Student: The target is a TF-B3 domain-containing protein from Malvaceae, possibly just one domain of it: MTEIFKVVLDKIKKEKLRFHHNGGALPRGSNDLPVRNENGRSWKFNCKIEGGNCFSISGPEWRSFAKSKVNAMVTLYWEEDEHVYTIRVRN

The starting design is a minibinder of 90 residues: QSPEEIFRQALNEVIPDFRNEVPKISRKKMVDDAFEGVLILLEQKGVGLENFSEEDIRNAVAERAEAYVEELVARGELTEAERERNRASQ

Predicted structure:
Amino acid sequence: MTEIFKVVLDKIKKEKLRFHHNGGALPRGSNDLPVRNENGRSWKFNCKIEGGNCFSISGPEWRSFAKSKVNAMVTLYWEEDEHVYTIRVRN
Amino acid sequence: QSPEEIFRQALNEVIPDFRNEVPKISRKKMVDDAFEGVLILLEQKGVGLENFSEEDIRNAVAERAEAYVEELVARGELTEAERERNRASQ
Repeated sequence: MTEIFKVVLDKIKKEKLRFHHNGGALPRGSNDLPVRNENGRSWKFNCKIEGGNCFSISGPEWRSFAKSKVNAMVTLYWEEDEHVYTIRVRN
Repeated sequence: QSPEEIFRQALNEVIPDFRNEVPKISRKKMVDDAFEGVLILLEQKGVGLENFSEEDIRNAVAERAEAYVEELVARGELTEAERERNRASQ
């Protein structure tokens, strides 16, 4: 399991999150990134590379997910064995 | 670890991310993207930006980018023609 980002959301990040990840777990093109939580609920986030190894996550499903999670810590993982992105929230 | 040490580490982490892009992009684009990457990485490492002006960050990024491109040429990983194209572009 590879940690992609760990961030406390704020008013800016709930709209568009930018982060650095150099572990190679993210596609380098612009994509709908399928993400699951621990309960099996899924989202498709817009994920883009913005140069080097900096990425952004945005889009309507990101905004819907993140809207209630300001001040929460959000962690995205790549699960190598299952080939899935998983997201966790800690309040 | 001091904010200055964390800043230096961020420069050294971000700039090599551009290794494969150097022959394909302008120096200006490289520096602009790396500047944003340094800001992002400093925030991820918990460094408040009150310690650094944007101008100082950008100048340090530009200096590290130049040094990195020269390192690539010296190691034979970038041709002098590729360096000149990168340096000459806007």

How does it sit on the target?

Tutor: Every structure and binding outcome here comes from computation, not measurement. On the binder's first helix, Glu13 rests against target His20, Asp17 hydrogen-bonds to target His20 and Asn53, Phe18 covers target Gly51 and Gly52, and Glu21 hydrogen-bonds to the backbone of that Gly52.

On its second helix, Glu36 forms a salt bridge with target Arg18, and Ile40 lies across the target's strand residues Arg18, Phe19, His20 and Cys54. Binder Leu41 and Gln44 meet target His20, while binder Glu43 pairs with target Lys13, close to the like charge of target Asp10.

Student: What happens with E36Q and Q44Y?

Tutor: Predicted affinity decreases sharply from the start, and the candidate has no reliable placement on the target. Binder Glu36 loses the charge that pairs with target Arg18, and a bulky ring replaces binder Gln44, which hydrogen-bonds to the backbone of target His20. Either edit could be responsible.

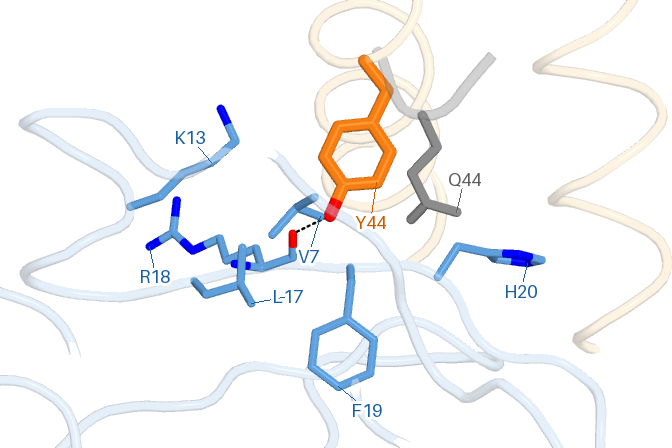
Q44Y near target Arg18, Phe19 and His20, with the old side chain gray, the new one orange and target residues blue. These views use one predicted model apiece and draw its polar contacts as dashes; some don't hold up in repeat predictions, and the text doesn't count them.

Student: And I40Y with Q44D?

Tutor: Computed binding goes far down, with no dependable pose. Tyrosine may be too large for the place binder Ile40 fills against the target's strands, and aspartate is shorter than binder Gln44 and lacks its side-chain hydrogen-bond donor.

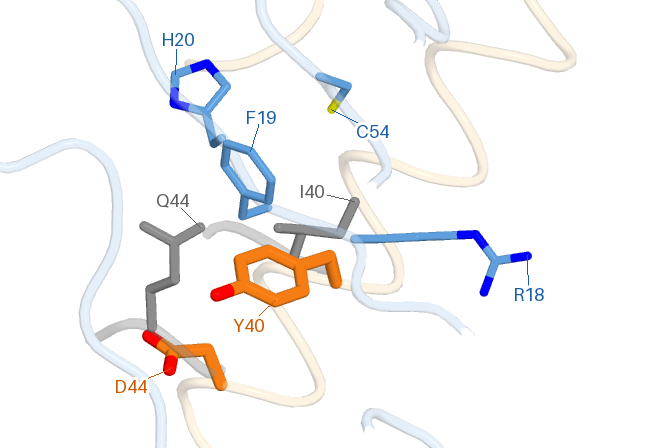
I40Y and Q44D beside target Arg18, Phe19, His20 and Cys54.

Student: How does a candidate with I6V, D17G and N86H fare?

Tutor: Predicted affinity increases greatly, making this the running best, and all three edits carry forward. Binder positions 6 and 86 have no steady target contact before or after. Binder Gly17 gives up the hydrogen bonds to target His20 and Asn53 and only grazes target Gly52 and Asn53, while binder Ile40 loses contact with target Cys54.

Lost contacts don't explain a gain. Perhaps stripping water from a charged aspartate costs more than its hydrogen bonds repay, but no single edit can take the credit.

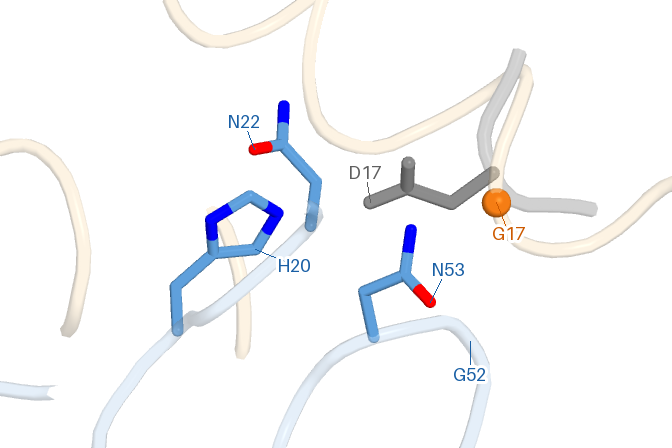
D17G beside target His20, Asn22, Gly52 and Asn53.

Student: What do R8E and E54S do on that background?

Tutor: They send computed binding steeply down, and the pose becomes uncertain. Neither binder Arg8 nor Glu54 steadily touches the target in the running best, so the contacts offer no explanation.

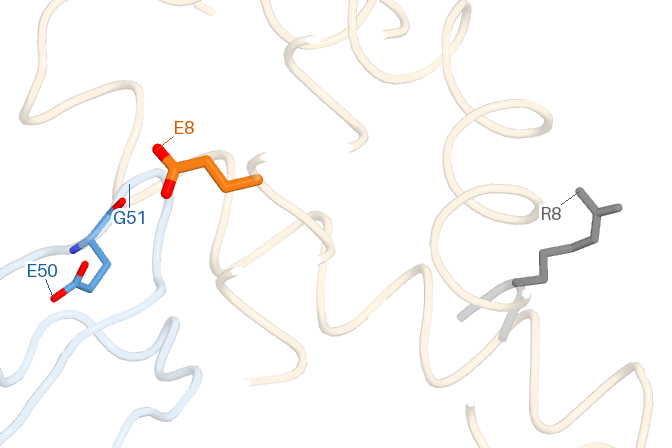
R8E, overlaid on the earlier design's pose, with target Glu50 and Gly51.

Student: What about E21K, E36R and I40V?

Tutor: Predicted affinity decreases heavily, leaving no trustworthy pose. Binder Glu21, which bonds to the backbone of target Gly52, reverses its charge. So does binder Glu36, which would turn attraction to target Arg18 into repulsion. Valine also offers target Arg18 and Phe19 less surface than binder Ile40 does.

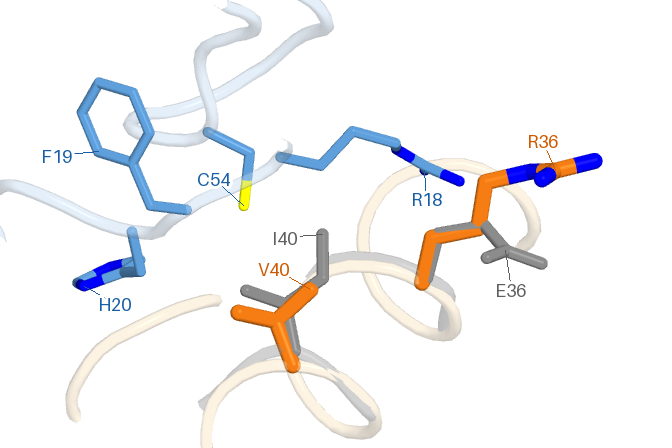
I40V and E36R, laid onto the earlier pose, near target Arg18, Phe19, His20 and Cys54.

Student: Suppose the edits are V14H and G17Q.

Tutor: Computed binding goes down a long way. Binder Val14 only brushes target His20, as binder Gly17 does target Gly52 and Asn53. Larger polar side chains may crowd this edge, though there is no settled pose to confirm it.

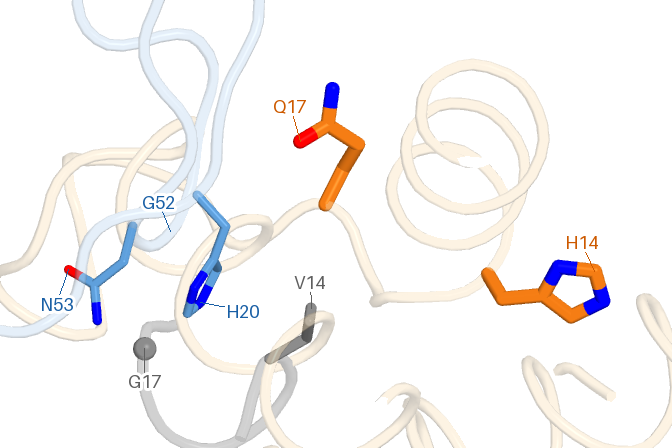
G17Q and V14H, superimposed on the earlier pose, with target His20, Gly52 and Asn53.

Student: What comes of E21Q, I40M and Q44K?

Tutor: A large decrease in predicted affinity, with no clear docking position. Binder Glu21 and Gln44 both hydrogen-bond to the target backbone, and these edits may disturb those bonds. Flexible methionine may also fit target Arg18 and Phe19 less snugly than the binder's branched Ile40.

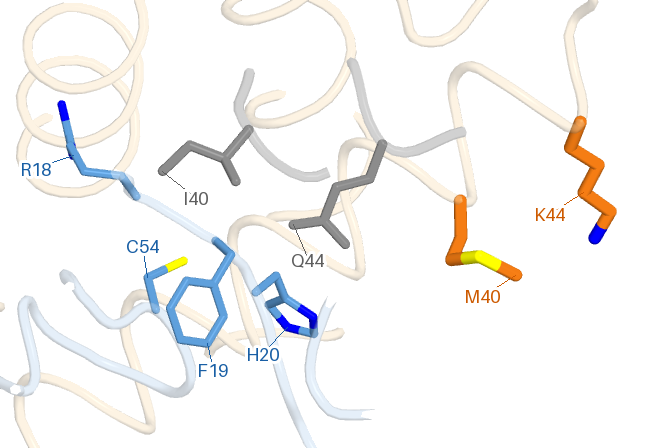
I40M and Q44K, placed on the earlier pose, beside target Arg18, Phe19, His20 and Cys54.

Student: And D33V with L41S?

Tutor: Computed binding goes down sharply, and the binder cannot be placed reliably. Binder Asp33 scarcely reaches target Glu50 and Gly51, whereas binder Leu41 rests on target His20. Small, polar serine would probably lose that packing, although the valine may contribute too.

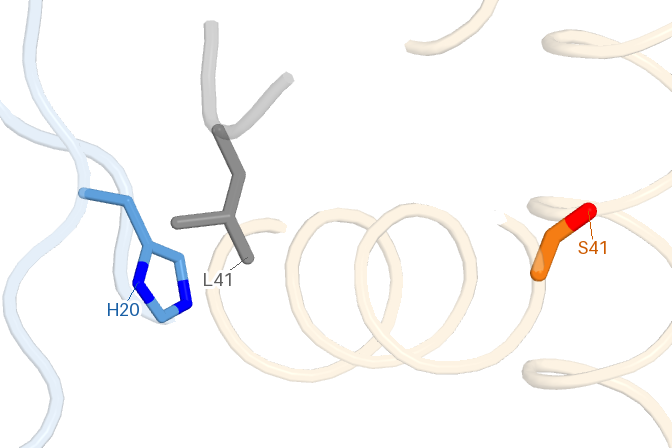
L41S, overlaid on the earlier pose, next to target His20.

Student: How about G17D and A65K?

Tutor: Predicted affinity decreases greatly, without a convincing pose. Aspartate returns to the binder position beside target Gly52 and Asn53, while binder Ala65, on the third helix, has no steady target contact. This fits a cost for aspartate, but the lysine cannot be excluded.

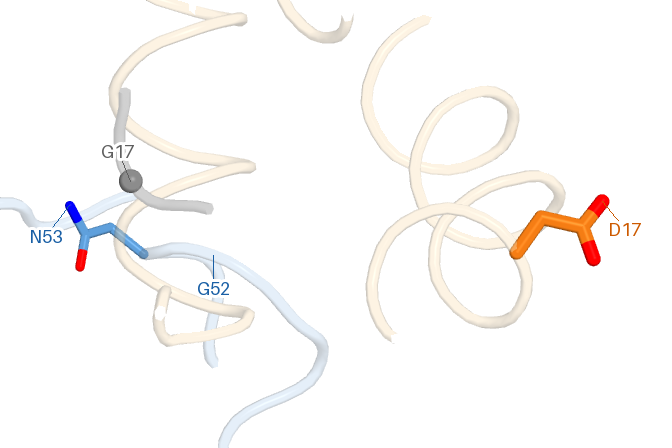
G17D, laid onto the earlier pose, near target Gly52 and Asn53.

Student: What follows from A10V and D56S?

Tutor: Computed binding goes up, and both edits join the running best. Neither binder position has a steady target contact before or after, so the contacts don't account for it. An effect on the binder's own helices is one possibility.

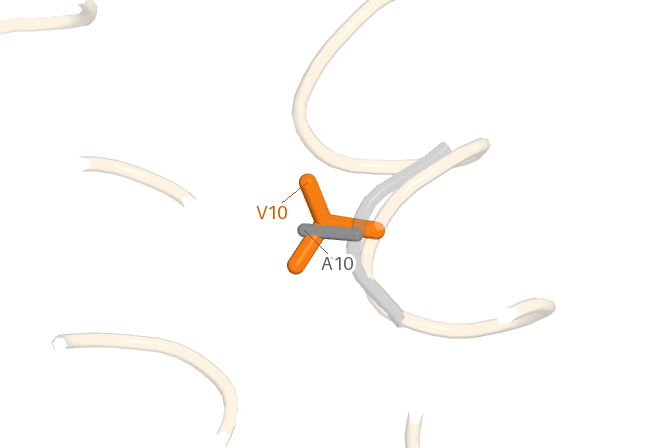
A10V, with no target residue close enough to be drawn.

Student: What about G37F and E63K?

Tutor: Predicted affinity decreases by a wide margin, and no firm pose emerges. Binder Gly37 lightly touches target Cys54, and a phenyl ring may not fit where the helix passes that strand. Binder Glu63 has no steady contact to lose, though its charge reversal could matter.

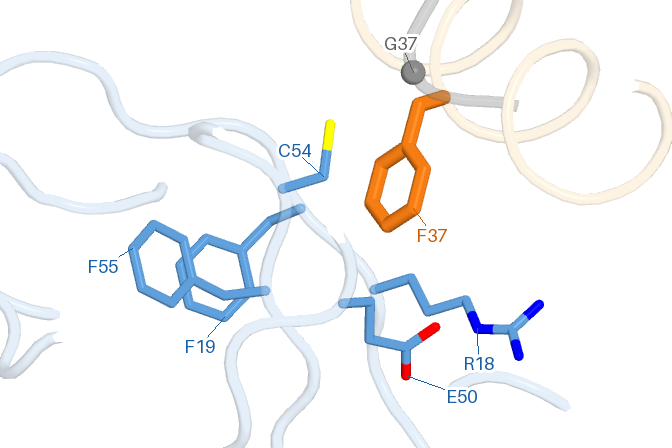
G37F among target Arg18, Phe19, Glu50, Cys54 and Phe55.

Student: And D33Q with L39K?

Tutor: Predicted affinity increases, so this candidate becomes the running best. Binder Gln33 skims target Glu50 and Gly51 just as the aspartate does, and binder position 39 still has no steady target contact. Removing a negative charge near target Glu50 may ease repulsion, but the two edits aren't separated.

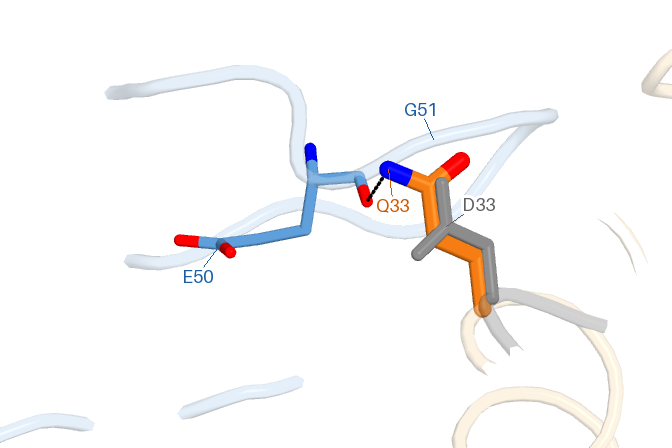
D33Q beside target Glu50 and Gly51.

Student: What do G17L and E21L give?

Tutor: Computed binding goes far down, with the placement unresolved. Binder Gly17 makes only glancing contact with target Arg28, Gly52 and Asn53, a polar patch that may not suit leucine. Nor can a leucine side chain replace binder Glu21's hydrogen bond to target Gly52.

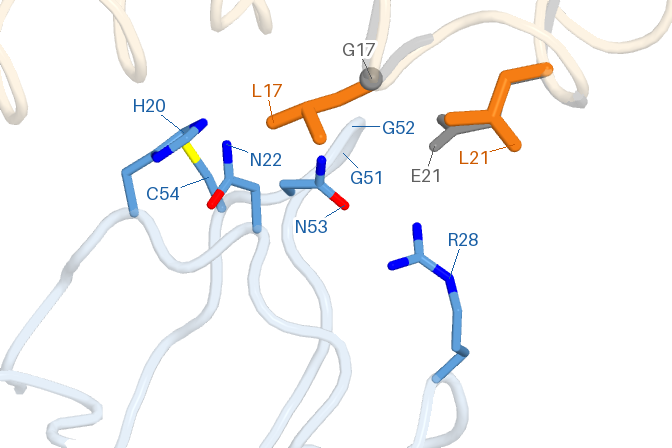
E21L and G17L, superimposed on the earlier pose, near target His20, Arg28, Gly51, Gly52 and Asn53.

Student: How do F18Y, E21S and L41I fare together?

Tutor: Predicted affinity decreases steeply, and the pose is unreliable. Binder Phe18 lies against target Gly51 and Gly52, where an added hydroxyl may not fit. Serine may be too short for binder Glu21's hydrogen bond, and isoleucine reshapes the surface that binder Leu41 presents to target His20.

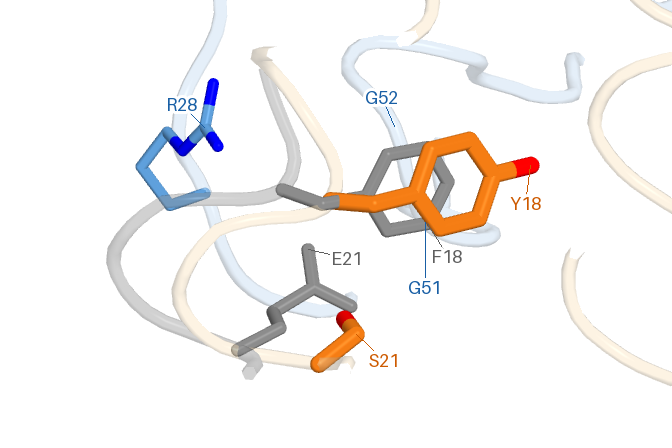
F18Y and E21S with target Arg28, Gly51 and Gly52.

Student: What happens with E13Q and Q33D?

Tutor: Computed binding goes down greatly, with no dependable pose. Binder Glu13 only grazes target His20 and Asn22, as binder Gln33 does target Glu50 and Gly51. Restoring aspartate could renew repulsion from that glutamate, though E13Q may share the blame.

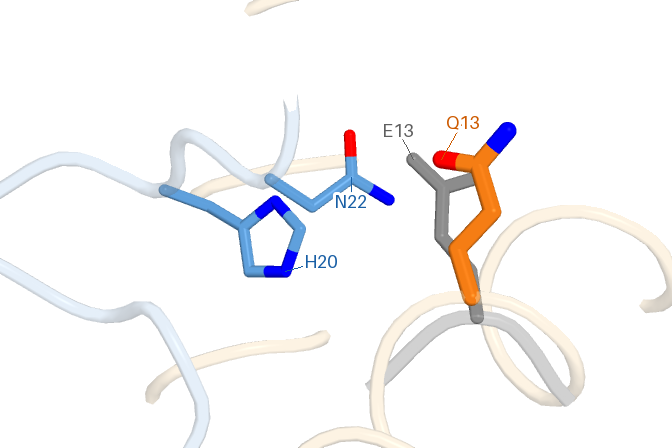
E13Q near target His20 and Asn22.

Student: And G17D with Q44S?

Tutor: There is a large decrease in predicted affinity, and the docking is uncertain. Aspartate again replaces binder Gly17 beside the target's loop, and serine probably cannot reach the backbone of target His20 as binder Gln44 does.

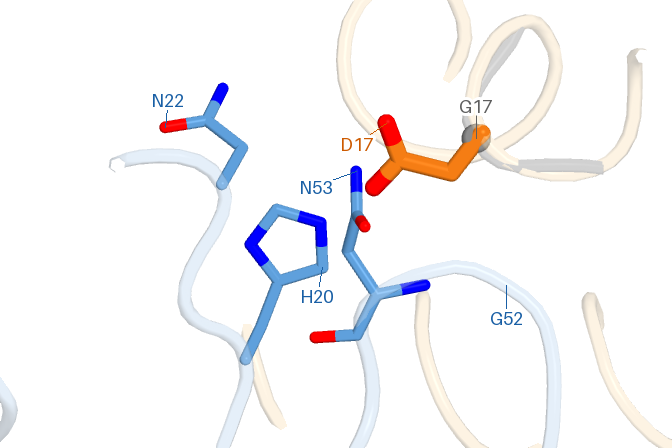
G17D, overlaid on the earlier pose, with target His20, Asn22, Gly52 and Asn53.

Student: What about G17S, F18N and I40V?

Tutor: Computed binding goes down heavily, leaving no clear pose. Replacing binder Phe18 and Ile40 probably thins the packing on both the target's glycine pair and its Arg18 and Phe19. Serine also adds a side chain at binder position 17, whose separate effect is unknown.

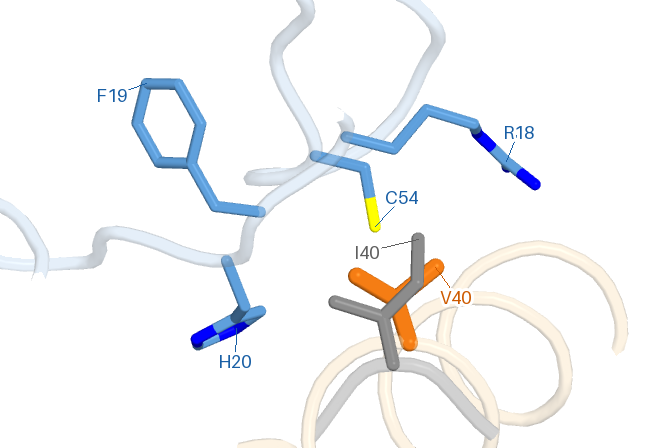
I40V beside target Arg18, Phe19, His20 and Cys54.

Student: How does G17D do with A62V?

Tutor: Predicted affinity decreases, and the running best stands. Binder Asp17 regains its hydrogen bonds to target His20 and Asn53 and presses against target Gly52 and Asn53. Binder Ile40 recovers target Cys54, but binder Glu21 loses its packing on target Gly51. Binder position 62 has no steady contact either way. Added hydrogen bonds thus need not improve a candidate, although the valine's part is unresolved.

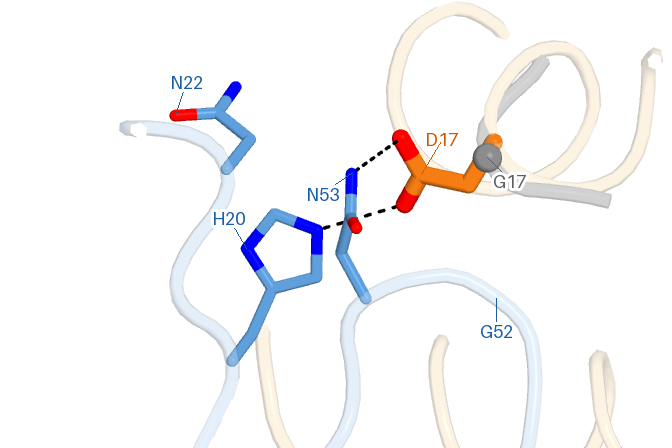
G17D beside target His20, Asn22, Gly52 and Asn53.

Student: Which design is best overall?

Tutor: The one carrying I6V, A10V, D17G, D33Q, L39K, D56S and N86H: QSPEEVFRQVLNEVIPGFRNEVPKISRKKMVDQAFEGVKILLEQKGVGLENFSEESIRNAVAERAEAYVEELVARGELTEAERERHRASQ

Its predicted affinity is far above that of the start, and its interface is modelled with confidence.

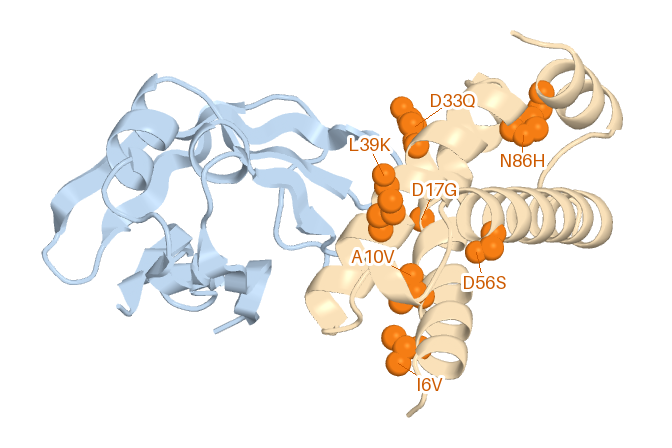
The whole final complex, with the target pale blue, the binder pale orange and side chains that differ from the start as orange spheres.

Student: So what does this target want from a binder?

Tutor: The predictions favor keeping the main contacts of both binder helices. On the first, that means aromatic Phe18 against target Gly51 and Gly52, and Glu21 reaching the backbone of that Gly52. On the second, it means acidic Glu36 opposite target Arg18, hydrophobic Ile40 on target Arg18 and Phe19, Leu41 on target His20, and the amide of Gln44 bonding to that histidine's backbone.

They also favor candidates with glycine at binder positions 17 and 37 and neutral glutamine at 33. They disfavor bulk or charge at those glycines, reversed charges at binder Glu21 and Glu36, and smaller packing residues. Because every candidate combines edits, each single-position preference remains an inference.